Editing a minibinder against a CYTH domain-containing protein

The target, a CYTH domain-containing protein from Candidatus Yanofskybacteria: MKNIEFKVSLGDKIVSPGKLKNLGAVYEGRLTQRDIYFNCKKGRIKLRFLNGKKAELIFYKRADNKKSRVSNYQILEMGLAYARPILSILNQSLGKRATVEKSRELWVYKHTRIHLDRVKKLGNYLELETAIGGISWKNGMAEHLKVKSGLGLNIFKSVSESYEDLIKFLNN

The starting binder, 84 residues long: MKKKKKKKKKKKKKKKLDELIEQALEFLEQFKRFYRLMKKFVSSPKSGPDDDPELEKIVEIIKKIFFFQFDEIMDKIKEELKKQ

In silico complex, binder last:
């Protein structure tokens, strides 16, 4: 799976539904994510609770190489009956590293997912993910840039850090 | 002076290798703790039958994650040994 990704900090500002609709994006819903990250030597392991109803165990095999933006990851979906004991077991065996809570609003424009995130303790963010597995890189980049321009994102500060990293900076 | 510097350099390298080996042992203790906690959970009256495909998948995925972490530590040890 390959994506062109971009994230900005919105501070206390929002991107209006009108701008999203004028671009031609379609509202796809809202969800709540509570991610619990555990200590590990390489990559990232987290248990994600979705809308308080189900969970995903997620492991990223990201290299330490600064050039690599493509992550190999594994996801296992599970119900809360297993997720809650597994959370306790992972916490007692590995230890908890951080918790990230966010409300995510999803809009879709063609191959681009537009995430409007309200992240607890961090504020508002916008993430773009343009999937390029089914289109050329050139067409994916053109779409990506059209979305950035159409939403006026150039006035916002670009963010390369993950929400986990940002939360850890706050707690130092 | 040159003899002291060489001995200090060798002592530093042995200390780094010892730290990597300790990380591997600590990781193995984490895996043992995970295994004991999972065994206790599976044996609990709440866990249901022994042939639970969902639980087996959970254990298998977490085992793969632990092995990936261990292999990474072992690769670092291998690299450190190659420097001599």

Two binder helices cover a largely hydrophobic site. The target contributes a helical face (Y82, P85, I86, I89, L90, L94), neighbouring strands (including I45, L57, F59 and L76) and a rim of loop lysines (K41, K42, K61). All structures and binding effects here are predicted, and none is measured. Each trial edits the binder's parent sequence, the best design so far, and only improvements are carried forward.

Carrying F41L+E72P, the binder is predicted to interact with the target more weakly than the parent sequence does. No reliable pose emerges. In the parent, F41 on helix 1 rests against target Y82, P85 and I89, and E72 on helix 2 forms a salt bridge with target K42. Leucine offers less surface, while proline removes the charge and may distort the helix.

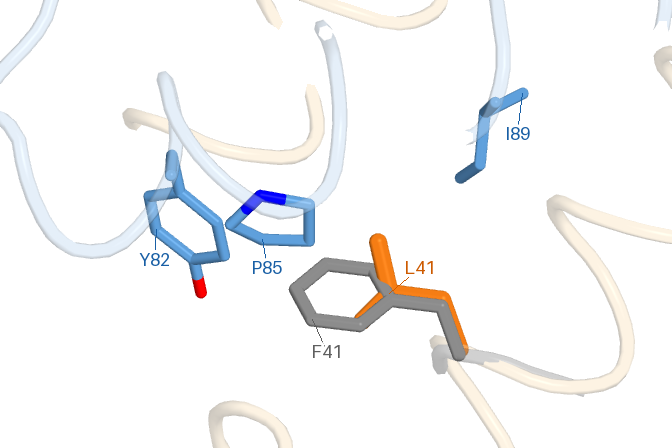
F41L near target Y82, P85 and I89, with the old side chain gray, the new one orange and target residues blue. In every panel, a dashed line is a polar contact in that particular model; the description keeps to bonds found in a majority of the models.

R33P+M38R+D52S yields a much looser binder in the prediction, with no dependable pose. On helix 1, the original R33 lies against target S93 and M38 against target I86, while loop residue D52 hydrogen-bonds to target Y82. A helical proline, a charge on a greasy surface and a shortened loop side chain could each contribute.

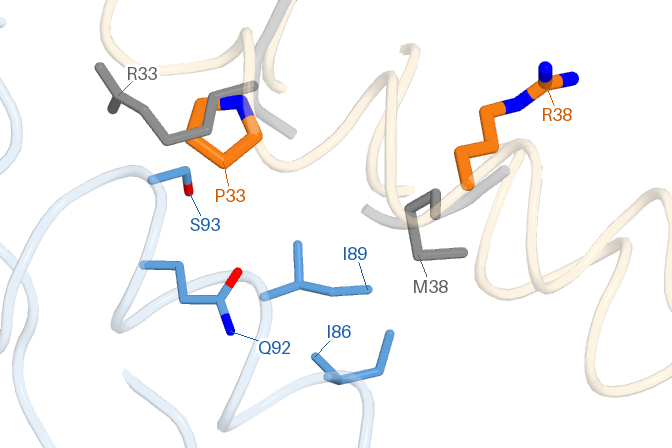
R33P and M38R near target I86, I89, Q92 and S93.

With K64Q, the binder is predicted to bind more strongly, and this becomes the parent sequence. The lysine on helix 2 only grazes target Q74, whereas glutamine hydrogen-bonds to it. A neutral amide, able to both donate and accept, plausibly suits that partner better. Binder D52 also gains packing against target Y82, although binder I73 loses target K41.

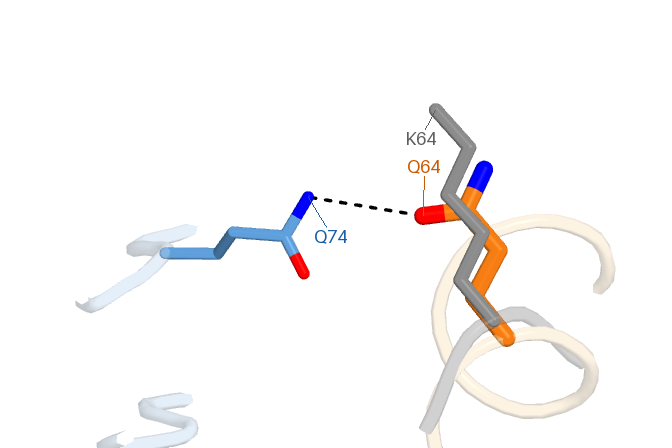
K64Q beside target Q74.

The predicted effect of R33Y+S47F is strongly unfavorable. Tyrosine keeps the arginine's packing on target S93 and still hydrogen-bonds to target Q92. In the binder's loop, phenylalanine trades the serine's backbone hydrogen bond with target Y82 for packing. Binder D52 stops packing on that tyrosine and binder I62 loses target L90. The new rings may shift the fit, but the contacts hardly explain so large a drop.

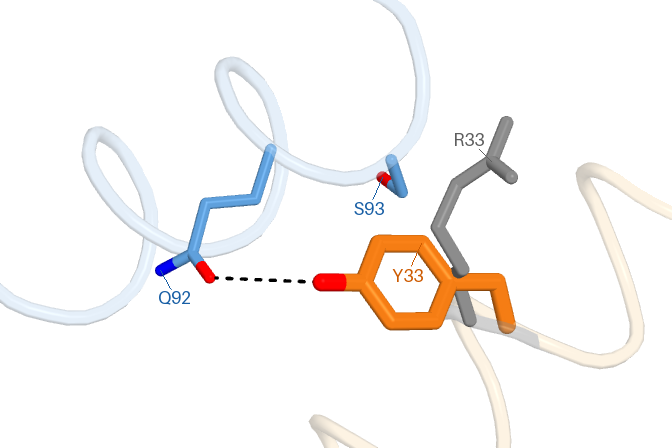
R33Y beside target Q92 and S93.

If you make E60D+I61F, predicted binding goes up, and both edits join the parent sequence. Neither acid at binder position 60 makes steady contact. Next door on helix 2, isoleucine reaches only target L76, but phenylalanine spreads over target L57, F59, Q74, I75 and L76. Better coverage of these strands is the likely cause, though it is not isolated. Binder E26 also gains a salt bridge to target K41, and binder Q30 meets target L94.

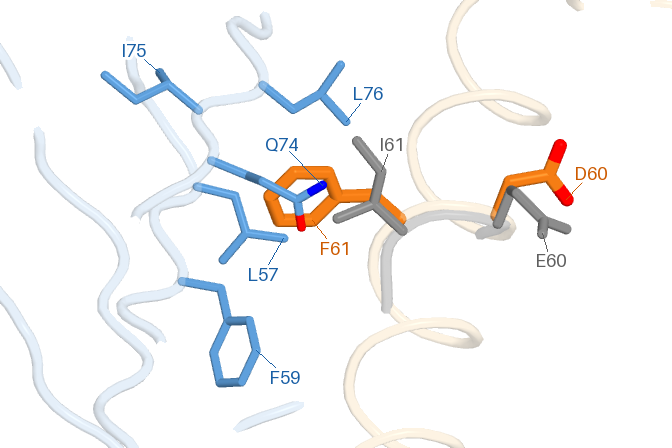
I61F and E60D with target L57, F59, Q74, I75 and L76.

Carrying R33Q+L37N+F61N, the binder forms a far weaker predicted interaction than the parent sequence. Q33 loses the arginine's hydrogen bond to the target S93 backbone. N37 still touches target I89 but hydrogen-bonds to target Q92 instead of packing on it. Of the ring's strand contacts, N61 retains only target L76. Small polar side chains probably cover these hydrophobic surfaces poorly.

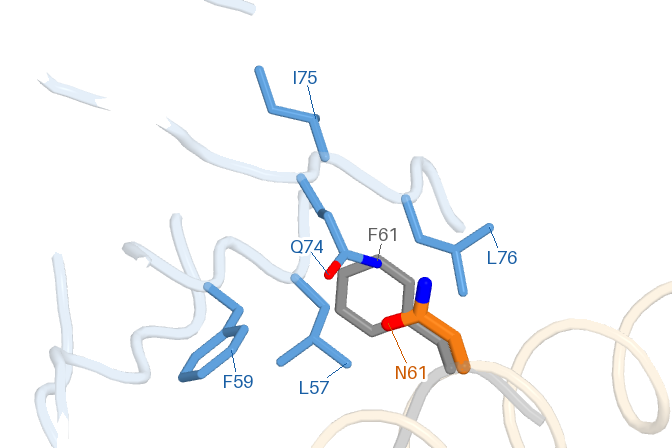
F61N with target L57, F59, Q74, I75 and L76.

F34G+Q64Y+F66P gives a much looser binder in the modelling, and its position on the target is uncertain. The parent's F34 packs against target I89 and its F66 against target L94, while its Q64 now only brushes target Q74. Glycine and proline remove those rings and tend to destabilize helices, so the tyrosine's own effect cannot be read.

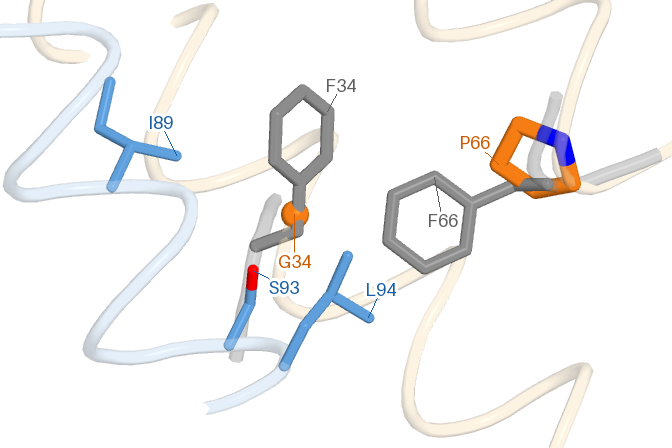
F34G and F66P near target I89, S93 and L94.

With Q30T+I58W+I73D, predicted binding is far weaker, again without a trustworthy pose. In the parent, Q30 touches target L94 and I73 has no steady partner. Binder I58 sits among target L76, M78, Y82 and I86, where the strands meet the helical face. Tryptophan may be too large there, although the other edits could share responsibility.

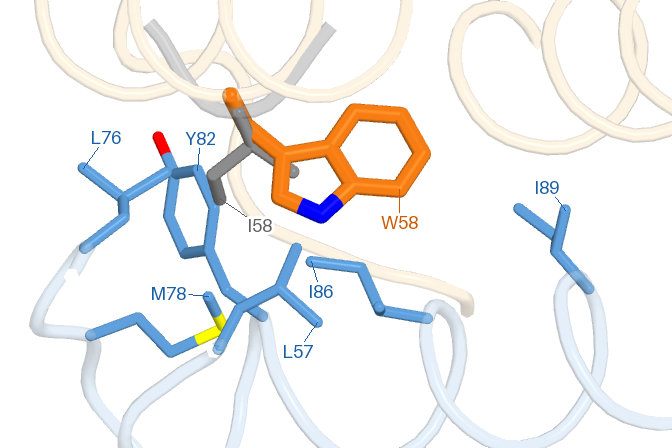
I58W with target L57, L76, M78, Y82, I86 and I89.

L37F+D52N+I65V has essentially no predicted effect, so the parent sequence stands. F37 packs on target I89 and Q92 as leucine does, and V65 keeps the isoleucine's contacts with target I45 and F59. N52 preserves the hydrogen bond to target Y82 but not the packing. Hydrogen bonds elsewhere are both gained and lost. Each replacement retains much of the original chemistry, which may explain the tolerance.

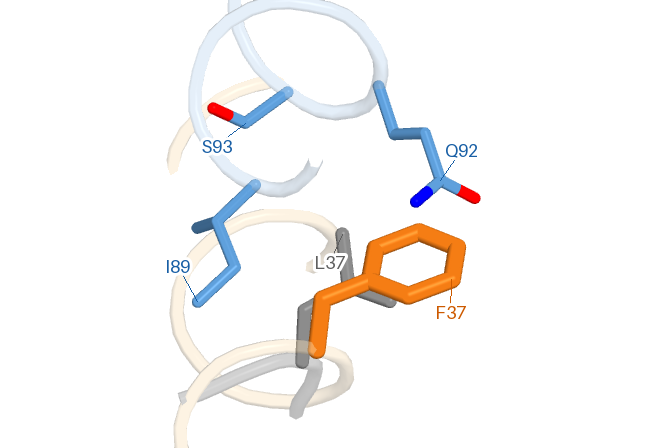
L37F beside target I89, Q92 and S93.

If you make I62F+I65L+F68Q on helix 2, predicted binding falls sharply. F62 still meets target L57, I86 and L90, and L65 still meets target I45 and F59. Glutamine at 68, however, gives up the ring's packing on target K42, F59 and K61 and merely skims target F59 and Q74. That is the most visible loss, though the reshaped hydrophobic side chains may also fit less well.

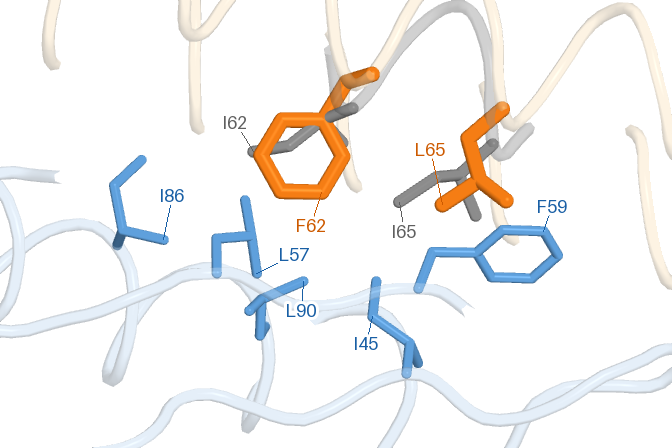
I62F and I65L with target I45, L57, F59, I86 and L90.

Carrying F61W+I65V, the binder makes a weaker predicted interaction than the parent sequence. Tryptophan adds target I45 and I58 but drops target I75, while valine loses target I45. Binder I62 loses target I86 and L90, and binder F41 loses target Y82. Since I65V appeared in a neutral combination earlier, the larger ring is the likelier culprit, perhaps pushing its neighbours off the surface.

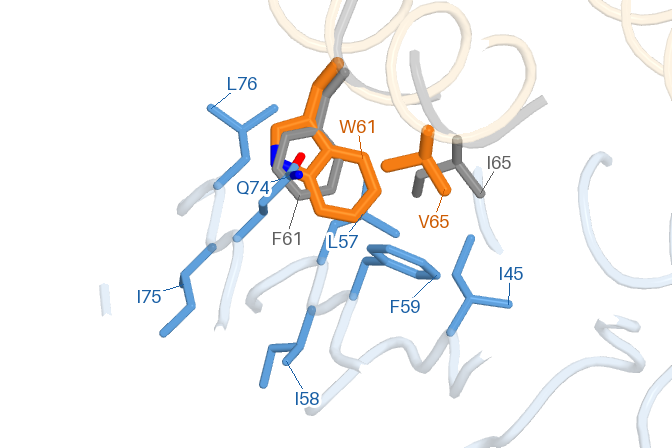
F61W and I65V with target I45, L57, I58, F59, Q74, I75 and L76.

E54P yields a looser binder in the prediction. Near the start of helix 2, the glutamate hydrogen-bonds to the target G79 backbone and packs on target Y82, and proline does neither. Binder D52 switches its hydrogen bond from target Y82 to G79, and binder P53 meets target L76 and M78. This rearrangement apparently fails to repay the loss around the tyrosine.

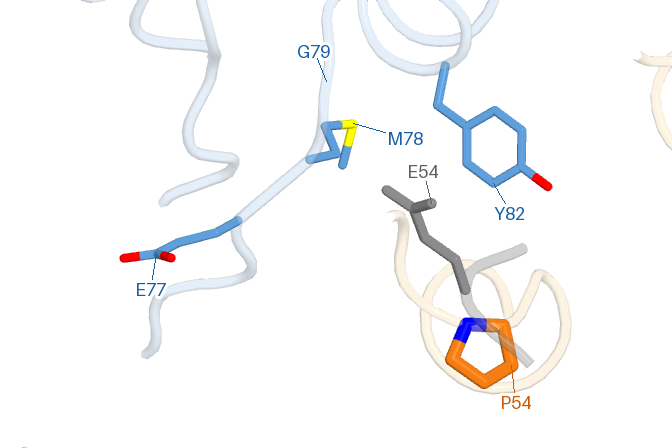
E54P near target E77, M78, G79 and Y82.

With F68Y, the binder is predicted to bind about as strongly as the parent sequence, which is retained. Either ring packs on target K42, F59 and K61, so the hydroxyl seems to add little. Binder Q69 loses its contacts with target K42 at no clear net cost.

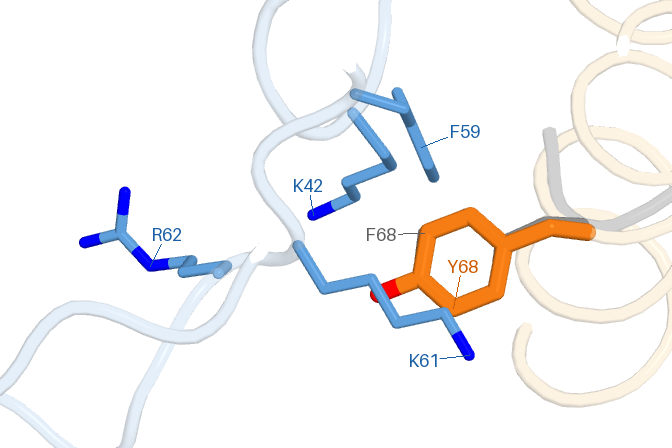
F68Y with target K42, F59, K61 and R62.

F34W+L37V+M38V is strongly unfavorable in the prediction and leaves no convincing pose. In the parent, these helix 1 residues all converge on target I89, with L37 also reaching target Q92 and M38 target I86. The replacements stay hydrophobic, so shape may be the problem: tryptophan is bulkier, and valine is shorter and less comfortable in a helix.

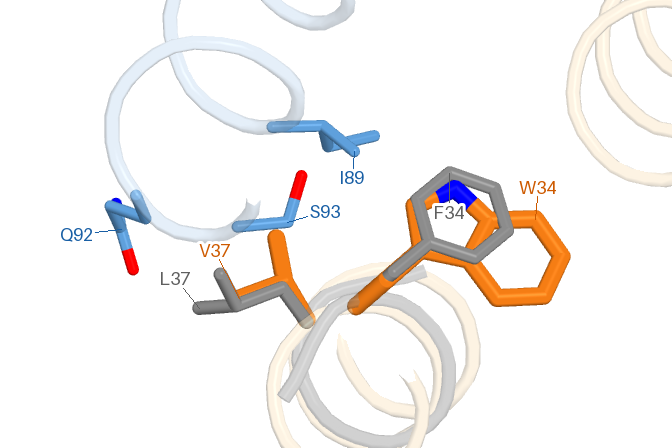
L37V and F34W near target I89, Q92 and S93.

If you make Q23L+E54Q+I62A, predicted binding goes down. Leucine loses the faint contact of binder Q23 with target K41. Q54 keeps target Y82, adds target M78 and moves its hydrogen bond from the target's backbone at G79 to E77. Alanine at 62 loses the isoleucine's packing on target L57, I86 and L90, and the resulting gap is a plausible cause.

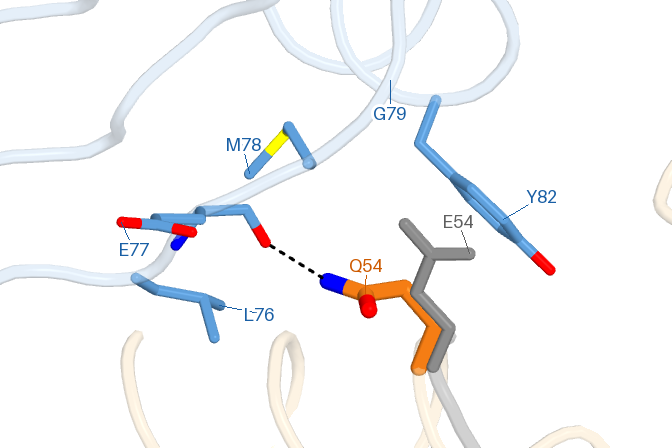
E54Q with target L76, E77, M78, G79 and Y82.

Carrying D18K+Q23D+F68Y, the binder forms a stronger predicted interaction than the parent sequence, and all three edits are kept. Binder position 18 has no steady contact before or after, and Y68 keeps the phenylalanine's partners. On helix 1, D23 turns a glancing contact with target K41 into packing and a salt bridge, and binder E26 now packs on that lysine too. Because F68Y alone is neutral, this charge pairing is the likeliest source of the gain, though D18K may contribute.

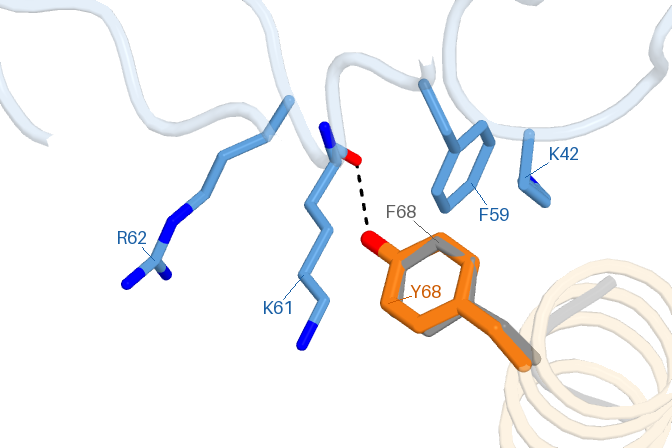
F68Y with target K42, F59, K61 and R62.

That design is the best overall. It carries D18K+Q23D+E60D+I61F+K64Q+F68Y, has a confidently modelled interface and is predicted to bind far better than the starting binder.

Its sequence: MKKKKKKKKKKKKKKKLKELIEDALEFLEQFKRFYRLMKKFVSSPKSGPDDDPELEKIVDFIKQIFFYQFDEIMDKIKEELKKQ

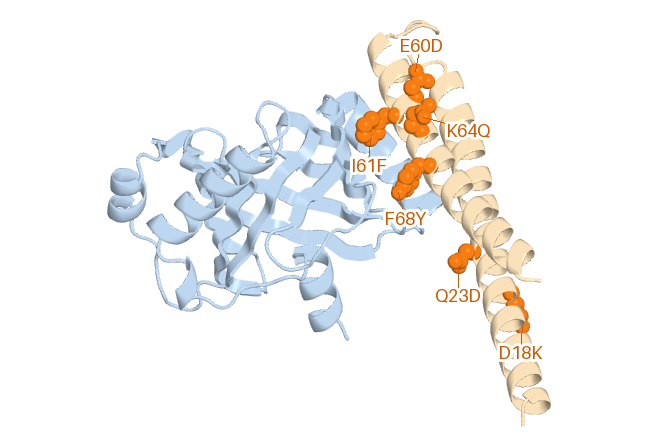
The whole final complex, with the target pale blue, the binder pale orange and side chains that differ from the start as orange spheres.

The predictions favor a closely fitted hydrophobic centre. Binder F34, L37, M38 and F41 gather around target I89, I58 and I62 bridge the target's strands and helical face, and I65 and F66 cover target F59 and L94, respectively. At binder position 61, designs with phenylalanine fare best, while an aromatic ring, phenylalanine or tyrosine, suits position 68.

Around the edge, the predictions favor matched polar groups: binder acids at 23 and 26 for target K41, glutamine over lysine at 64, and hydrogen-bonding side chains at 33, 52, 54 and 69. They argue against helical prolines, tryptophan at 34, 58 or 61, and small or polar replacements in the hydrophobic centre, although most of these warnings come from combined edits and remain inferences.